# Fitting a helical minibinder around a target tyrosine

A tyrosine sat at the heart of this site, on a loop just past a helix, with leucines nearby and a row of acidic residues along another helix. It belonged to our target, a bacterial DUF4911 domain-containing protein.

The target sequence: MPQILIKIKHKSDTVIFHSLLGTYSHLAWVRTEIPDEDIISVTPTGDMLKDTLEVLENLKDEIEFEILEIKNLSTNNLQHE

The starting minibinder, 82 residues long: MSRKEARKAVKEARRNAKRNQKIVKRFEKKGKKLFIRVELKALIPYGVSEKDALKEHRRQLKNMLKALKAMVEILDEILKML

A model of the two together, with the target as the first chain:
């Protein structure tokens, strides 16, 4: 399950970033990971990674942020076969 | 906090609220086609109609704008006192 780590350039944009993504109720989970660093995680639901990245690209027109990395969190679901 | 510092902080909060209003309006305007494509794709298996999904999206954005406008009005009243 991919996790997108994002750094918001201006602390004042953190709330509006979170709020606007929240209008897509089935797209992704958004969590503040490191408040002091303005680092937020966006975890797409199901197979919505491509769609989530597309929404994030659209949002870059309005809010300055950068994608730091995309992690895969689902390693515990690997079968030992 | 000094009166000068308080006035500066209120002006900064007001500027941020105004900037956020523009962000919400542009997001709604530019994001309409993207919202339709992405969110309806996710909602079809749950039986949510396109009309209802769009109505809820617009309601959320309007509520955000209403809150931001109310914040600016409050900040304007505070500035009159400073």
């Amino acid at each position: 399950m991919p996790q997108i780590l994002i750094k918001i350039k201006h602390k004042s944009d953190t709330v509006i970033f979170h709020s606007l993504l929240g209008t897509y109720s089935h797209l992704a989970w958004v969590r503040t990971e490191i408040p002091d660093e303005d680092i937020i995680s966006v975890t797409p639901t199901g197979d919505m990674l491509k769609d989530t990245l597309e929404v994030l690209e659209n949002l870059k027109d309005e809010i300055e942020f950068e994608i730091l990395e995309i992690k895969n969190l689902s390693t515990n679901n690997l079968q030992h076969e | 906090m000094s009166r000068k510092e308080a006035r500066k902080a209120v002006k900064e909060a007001r500027r941020n609220a105004k900037r956020n209003q523009k962000i919400v309006k542009r997001f709604e305007k530019k994001g309409k086609k993207l919202f339709i494509r992405v969110e309806l794709k996710a909602l079809i298996p749950y039986g949510v109609s396109e009309k209802d999904a769009l109505k809820e999206h617009r309601r959320q954005l309007k509520n955000m704008l209403k809150a931001l406008k109310a914040m600016v009005e409050i900040l304007d009243e505070i500035l009159k006192m400073l």

Every structure and every effect on binding described here came from a computer prediction, and none was measured.

The binder's first helix made most of the contacts. Its F27, F35 and V38 gathered around that tyrosine, target Y24, while its R19, R26, K30, R37 and K41 paired with target acids. The second helix reached target S19, L20 and T23. Each trial mutated the reference, meaning the best binder up to that point, and was compared with it.

## Trial 1: N to A at position 20, E to F at position 28

These first-helix mutations were predicted to improve binding, and both entered the reference. Binder E28 had lacked a stable partner, whereas F28 lay against target L20 and T23. A20 only grazed target I16, where N20 had rested. Covering nonpolar surface with a ring plausibly helped, though neither mutation was tested alone.

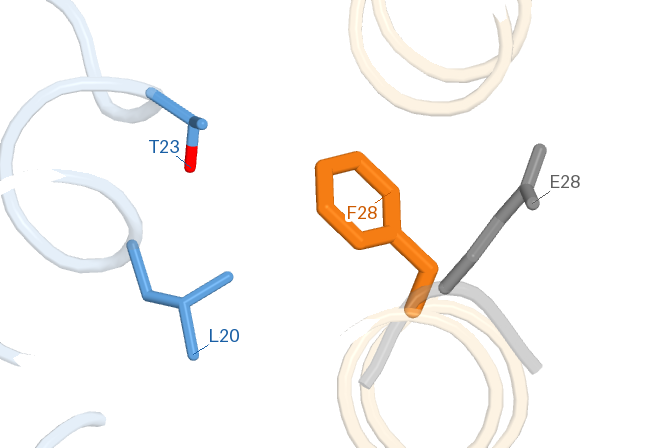
E to F at position 28, with the old side chain gray, the new one orange, and target L20 and T23 blue. Throughout, dashed lines are the polar contacts of just the one model drawn; the text goes by what most predictions agree on, which may be fewer bonds.

## Trial 2: F to M at position 28, G to N at position 31

This pair ranked lower, and the reference stood. Binder N31 hydrogen-bonded to target Y24 and N58, which glycine had only skimmed, but M28 lost the ring's contacts with target L20 and T23. The new bonds apparently could not compensate.

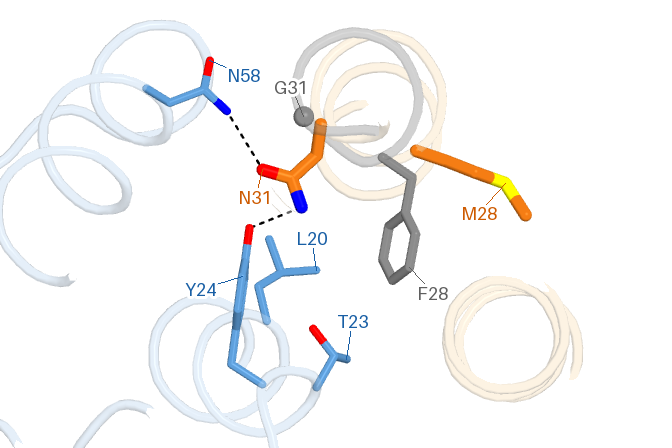
G to N at position 31 and F to M at position 28, with target L20, T23, Y24 and N58.

## Trial 3: L to I at position 34

The modelled interaction got stronger, and the mutation was carried forward. This first-helix side chain kept target E54 and traded V55 for N58, while binder I23 regained target E62. Branching nearer the backbone may have let the helices settle together more comfortably.

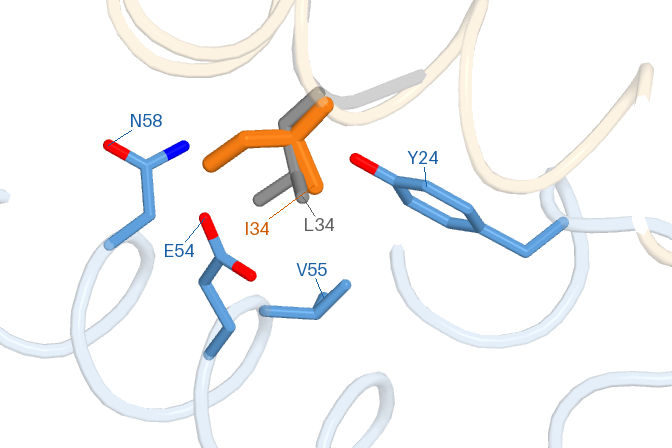
L to I at position 34, with target Y24, E54, V55 and N58.

## Trial 4: F to M at position 28, L to E at position 54

The variant was predicted to bind far worse. Methionine again let go of target L20 and T23. Binder position 54, on the second helix, made no lasting target contact with either side chain, so any cost there was probably indirect.

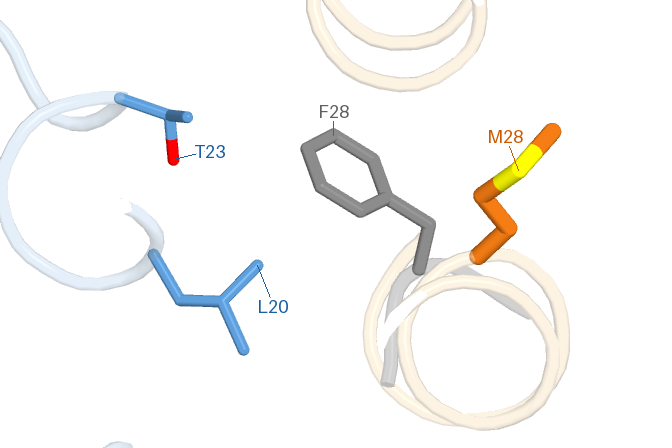
F to M at position 28, with target L20 and T23.

## Trial 5: I to L at position 23, F to I at position 27

These mutations ranked far lower, and the binder could not be placed reliably. In the reference, I23 had met target E62 and I63, while F27 spanned target L20, Y24, V55, N58 and L59. Both replacements were still hydrophobic, suggesting that size and shape mattered.

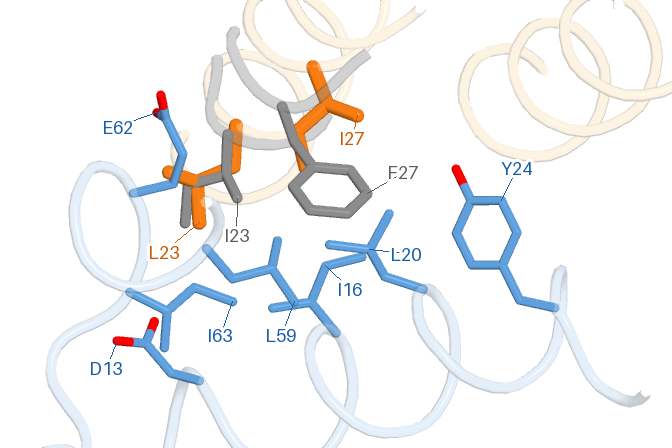
F to I at position 27 and I to L at position 23, with target L20, Y24, L59, E62 and I63.

## Trial 6: V to R at position 38, L to S at position 43

The combination was computed to be strongly unfavorable. R38 lost valine's contacts with target Y24 and D51, and S43 merely brushed the loop where leucine had leaned on target S25. Binder F28 also lost its partners, hinting at a shifted pose.

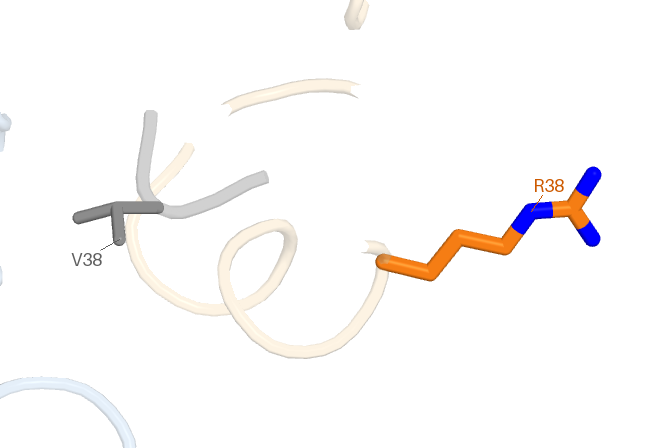
V to R at position 38, with the old binder laid onto the new pose.

## Trial 7: E to L at position 39, Q to T at position 60

Predicted binding was essentially unchanged, so the reference stayed. L39 gave up a hydrogen bond to target S25, while T60 kept glutamine's contact with target T23. That bond seemed dispensable, unless new contacts elsewhere offset its loss.

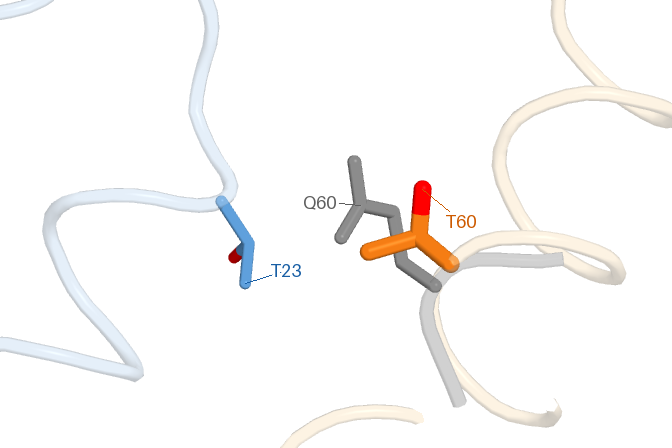
Q to T at position 60, with target T23.

## Trial 8: I to V at position 23, L to T at position 43

With these shorter side chains, the modelled interaction became much weaker. Binder I23 had touched target E62 and I63, and binder L43 target S25. Trimming both may have loosened the two ends of the interface, but the new pose was too uncertain to tell.

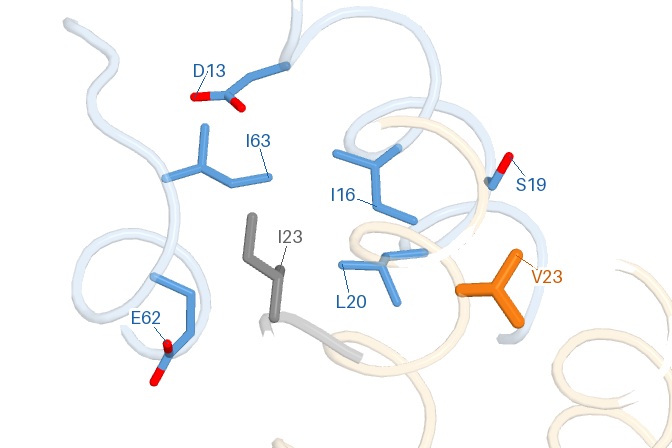
I to V at position 23, laid onto the earlier design's pose, with target I16, L20, E62 and I63.

## Trial 9: I to E at position 23, V to N at position 24

This design ranked far lower and had no trustworthy placement. Polar groups replaced hydrophobic ones that had faced target I16, E62 and I63. A glutamate beside target E62 would be expected to repel it, and burying either polar group would carry a cost.

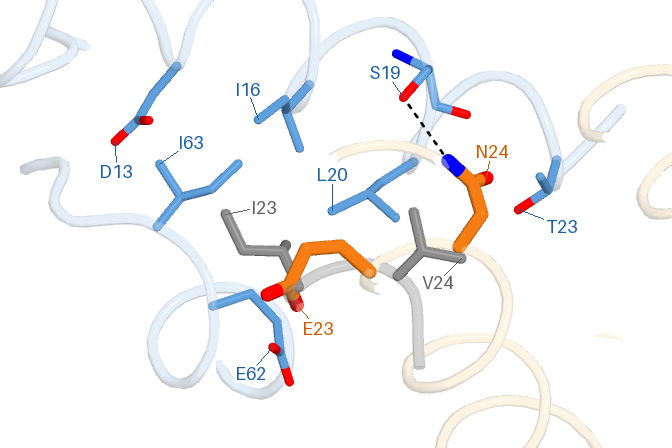
I to E at position 23 and V to N at position 24, with target D13, I16, E62 and I63.

## Trial 10: R to N at position 19

The ranking hardly moved, and the reference kept arginine. Asparagine dropped the salt bridge to target D13 and found no replacement. Exposed ion pairs compete with water, which may explain the small effect.

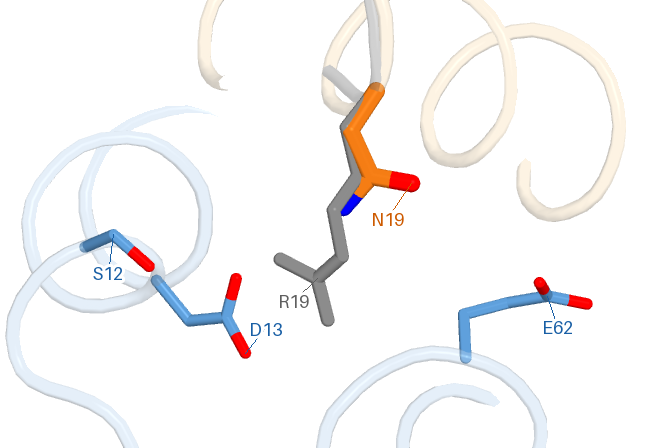
R to N at position 19, with target S12, D13 and E62.

## Trial 11: F to M at position 28, Q to T at position 60

Binding was predicted to be much worse. M28 failed to engage target L20 and T23, and T60 retained only a trace of glutamine's contact with T23. Since threonine had been tolerated in trial 7, the missing ring was the likelier cause.

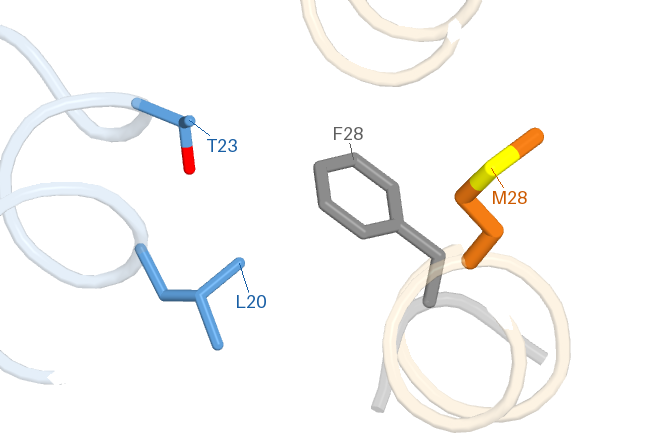
F to M at position 28, beside target L20 and T23.

## Trial 12: F to N at position 35

This single mutation was computed to be highly unfavorable. Binder F35 had covered target T23 and Y24. Asparagine stayed against Y24 and even hydrogen-bonded to it, but lost T23. A small amide was apparently a poor substitute for a broad nonpolar face.

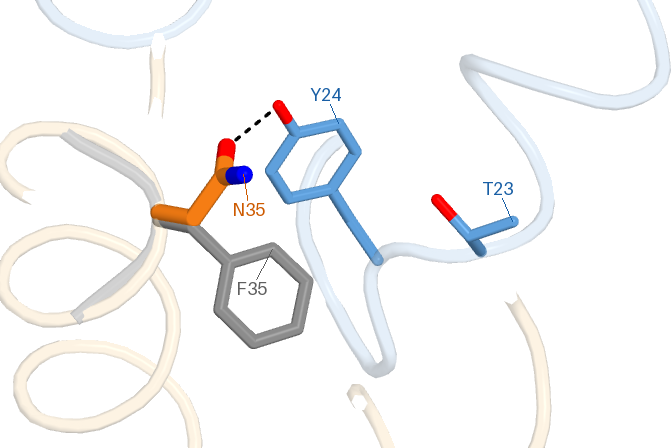
F to N at position 35, with target T23 and Y24.

## Trial 13: R to H at position 26, R to L at position 37

The modelled interaction weakened sharply. H26 preserved contact with target E62 and added a hydrogen bond, but L37 forfeited salt bridges to target D51 and E54. Removing positive charge opposite this acidic helix probably hurt, although hydrophobic contacts elsewhere slipped too.

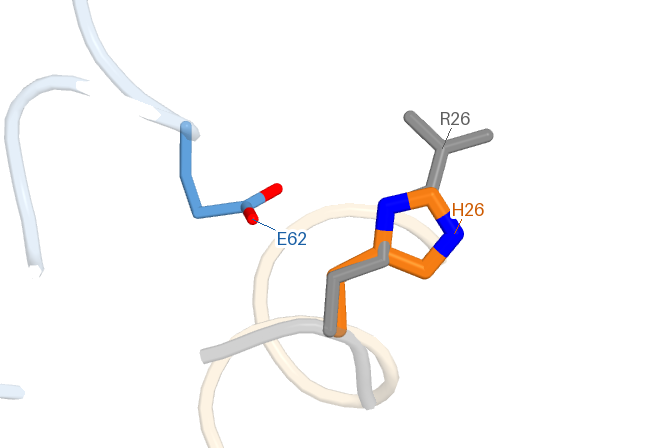
R to H at position 26, with target E62.

## Trial 14: Q to A at position 60

Alanine ranked about level with the reference and was not adopted. It scarcely reached target T23, glutamine's former partner, but binder M64, one turn along the second helix, picked up that contact and perhaps compensated.

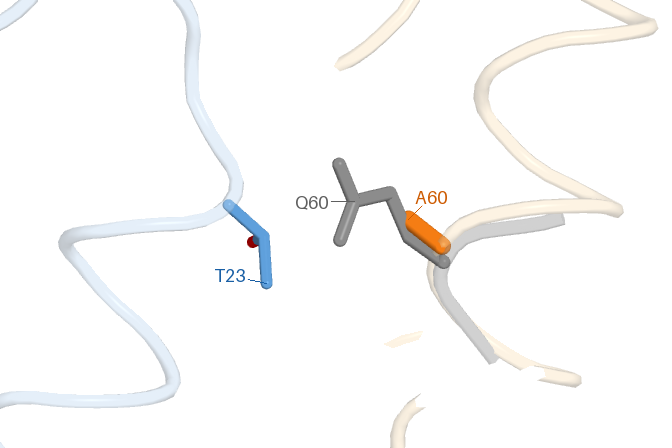
Q to A at position 60, with target T23.

## Trial 15: R to W at position 37, V to T at position 38

This variant was predicted to bind far worse. Uncharged W37 could not replace the salt bridges to target D51 and E54. T38, shaped like valine but more polar, lost target Y24 and nearly lost D51. Either mutation could have been responsible.

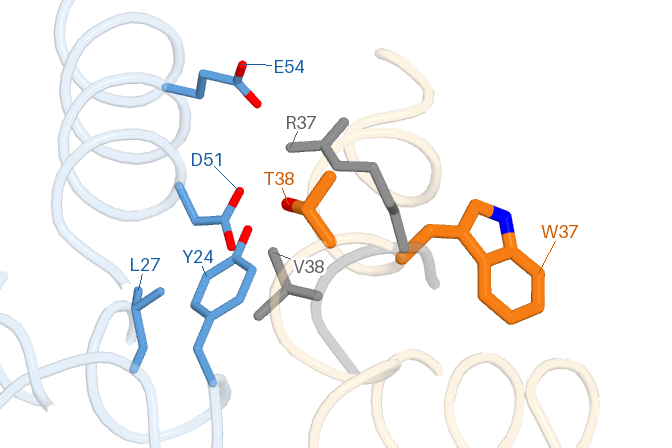
V to T at position 38 and R to W at position 37, with target Y24, L27, D51 and E54.

## Trial 16: K to Q at position 30, G to R at position 31

The pair ranked much lower. Q30 surrendered salt bridges to target D61 and E62, although R31 formed its own with D61 and bonded to the backbone of target N58. Binder I23, F27 and F28 each lost a contact, so bulk in place of glycine may have wedged the surfaces apart.

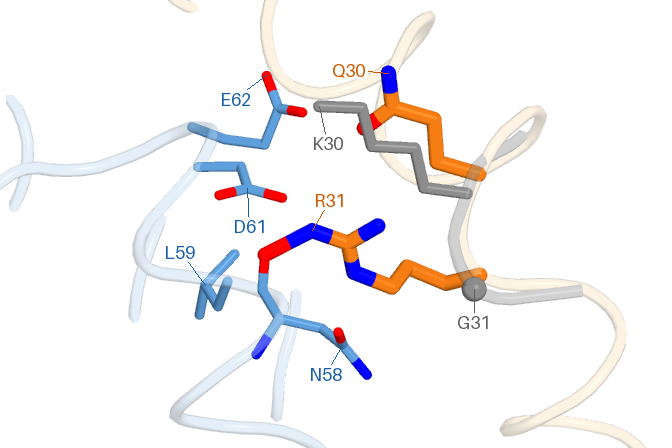
G to R at position 31 and K to Q at position 30, with target N58, L59, D61 and E62.

## Trial 17: F to Y at position 28, E to D at position 39

Together these were computed to be very unfavorable. Y28 did not hold target L20 and T23, and the shorter D39 lost the hydrogen bond to target S25. Trial 7 had tolerated losing that bond, which pointed tentatively to the tyrosine's added hydroxyl.

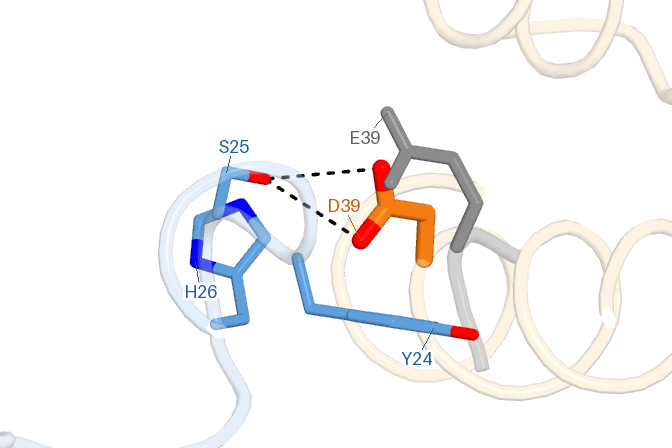
E to D at position 39, with target Y24, S25 and H26.

## Trial 18: I to A at position 34, I to G at position 44

This design was predicted to bind better and became the reference. A34 only brushed target E54 and N58, where isoleucine had rested, and loop position 44 had no regular partner before or after. However, the backbone of binder G31 now hydrogen-bonded to target Y24, and binder K30 settled against target N58 and D61. Less bulk may have allowed a closer approach, though the mutations were not separated.

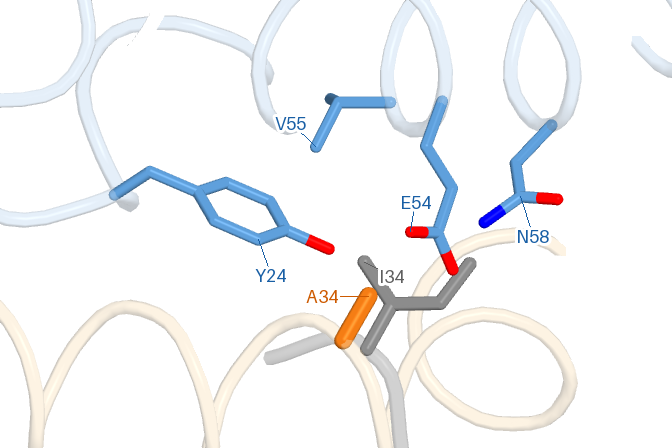
I to A at position 34, with target Y24, E54, V55 and N58.

## The resulting design

The design from trial 18 was the best overall: MSRKEARKAVKEARRNAKRAQKIVKRFFKKGKKAFIRVELKALGPYGVSEKDALKEHRRQLKNMLKALKAMVEILDEILKML

It carried A20, F28, A34 and G44, ranked far higher than the start, and had a confidently predicted interface.

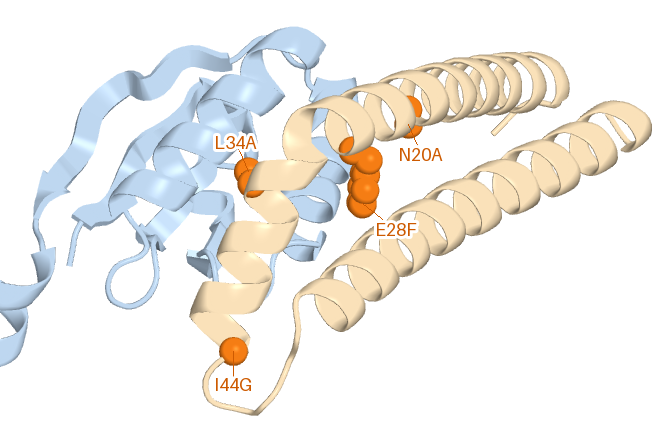
The final complex, with the target pale blue, the binder pale orange, and side chains that differ from the start as orange spheres.

## What this target wanted

The predictions favored phenylalanines at binder positions 27, 28 and 35, covering the patch around target L20, T23 and Y24, flanked by the branched hydrophobic residues I23, V24 and V38 of the binder. They also favored positive charge facing the target's acidic helix, notably binder K30 and R37, and small residues at positions 31 and 34. Much of this rested on paired mutations, although F35 was tested alone. Binder positions 19 and 60 tolerated the substitutions tried singly.

The predictions argued against methionine or tyrosine at position 28, against shrinking the central hydrophobic side chains or making them polar, and against buying a new hydrogen bond or salt bridge at the expense of the aromatic contacts.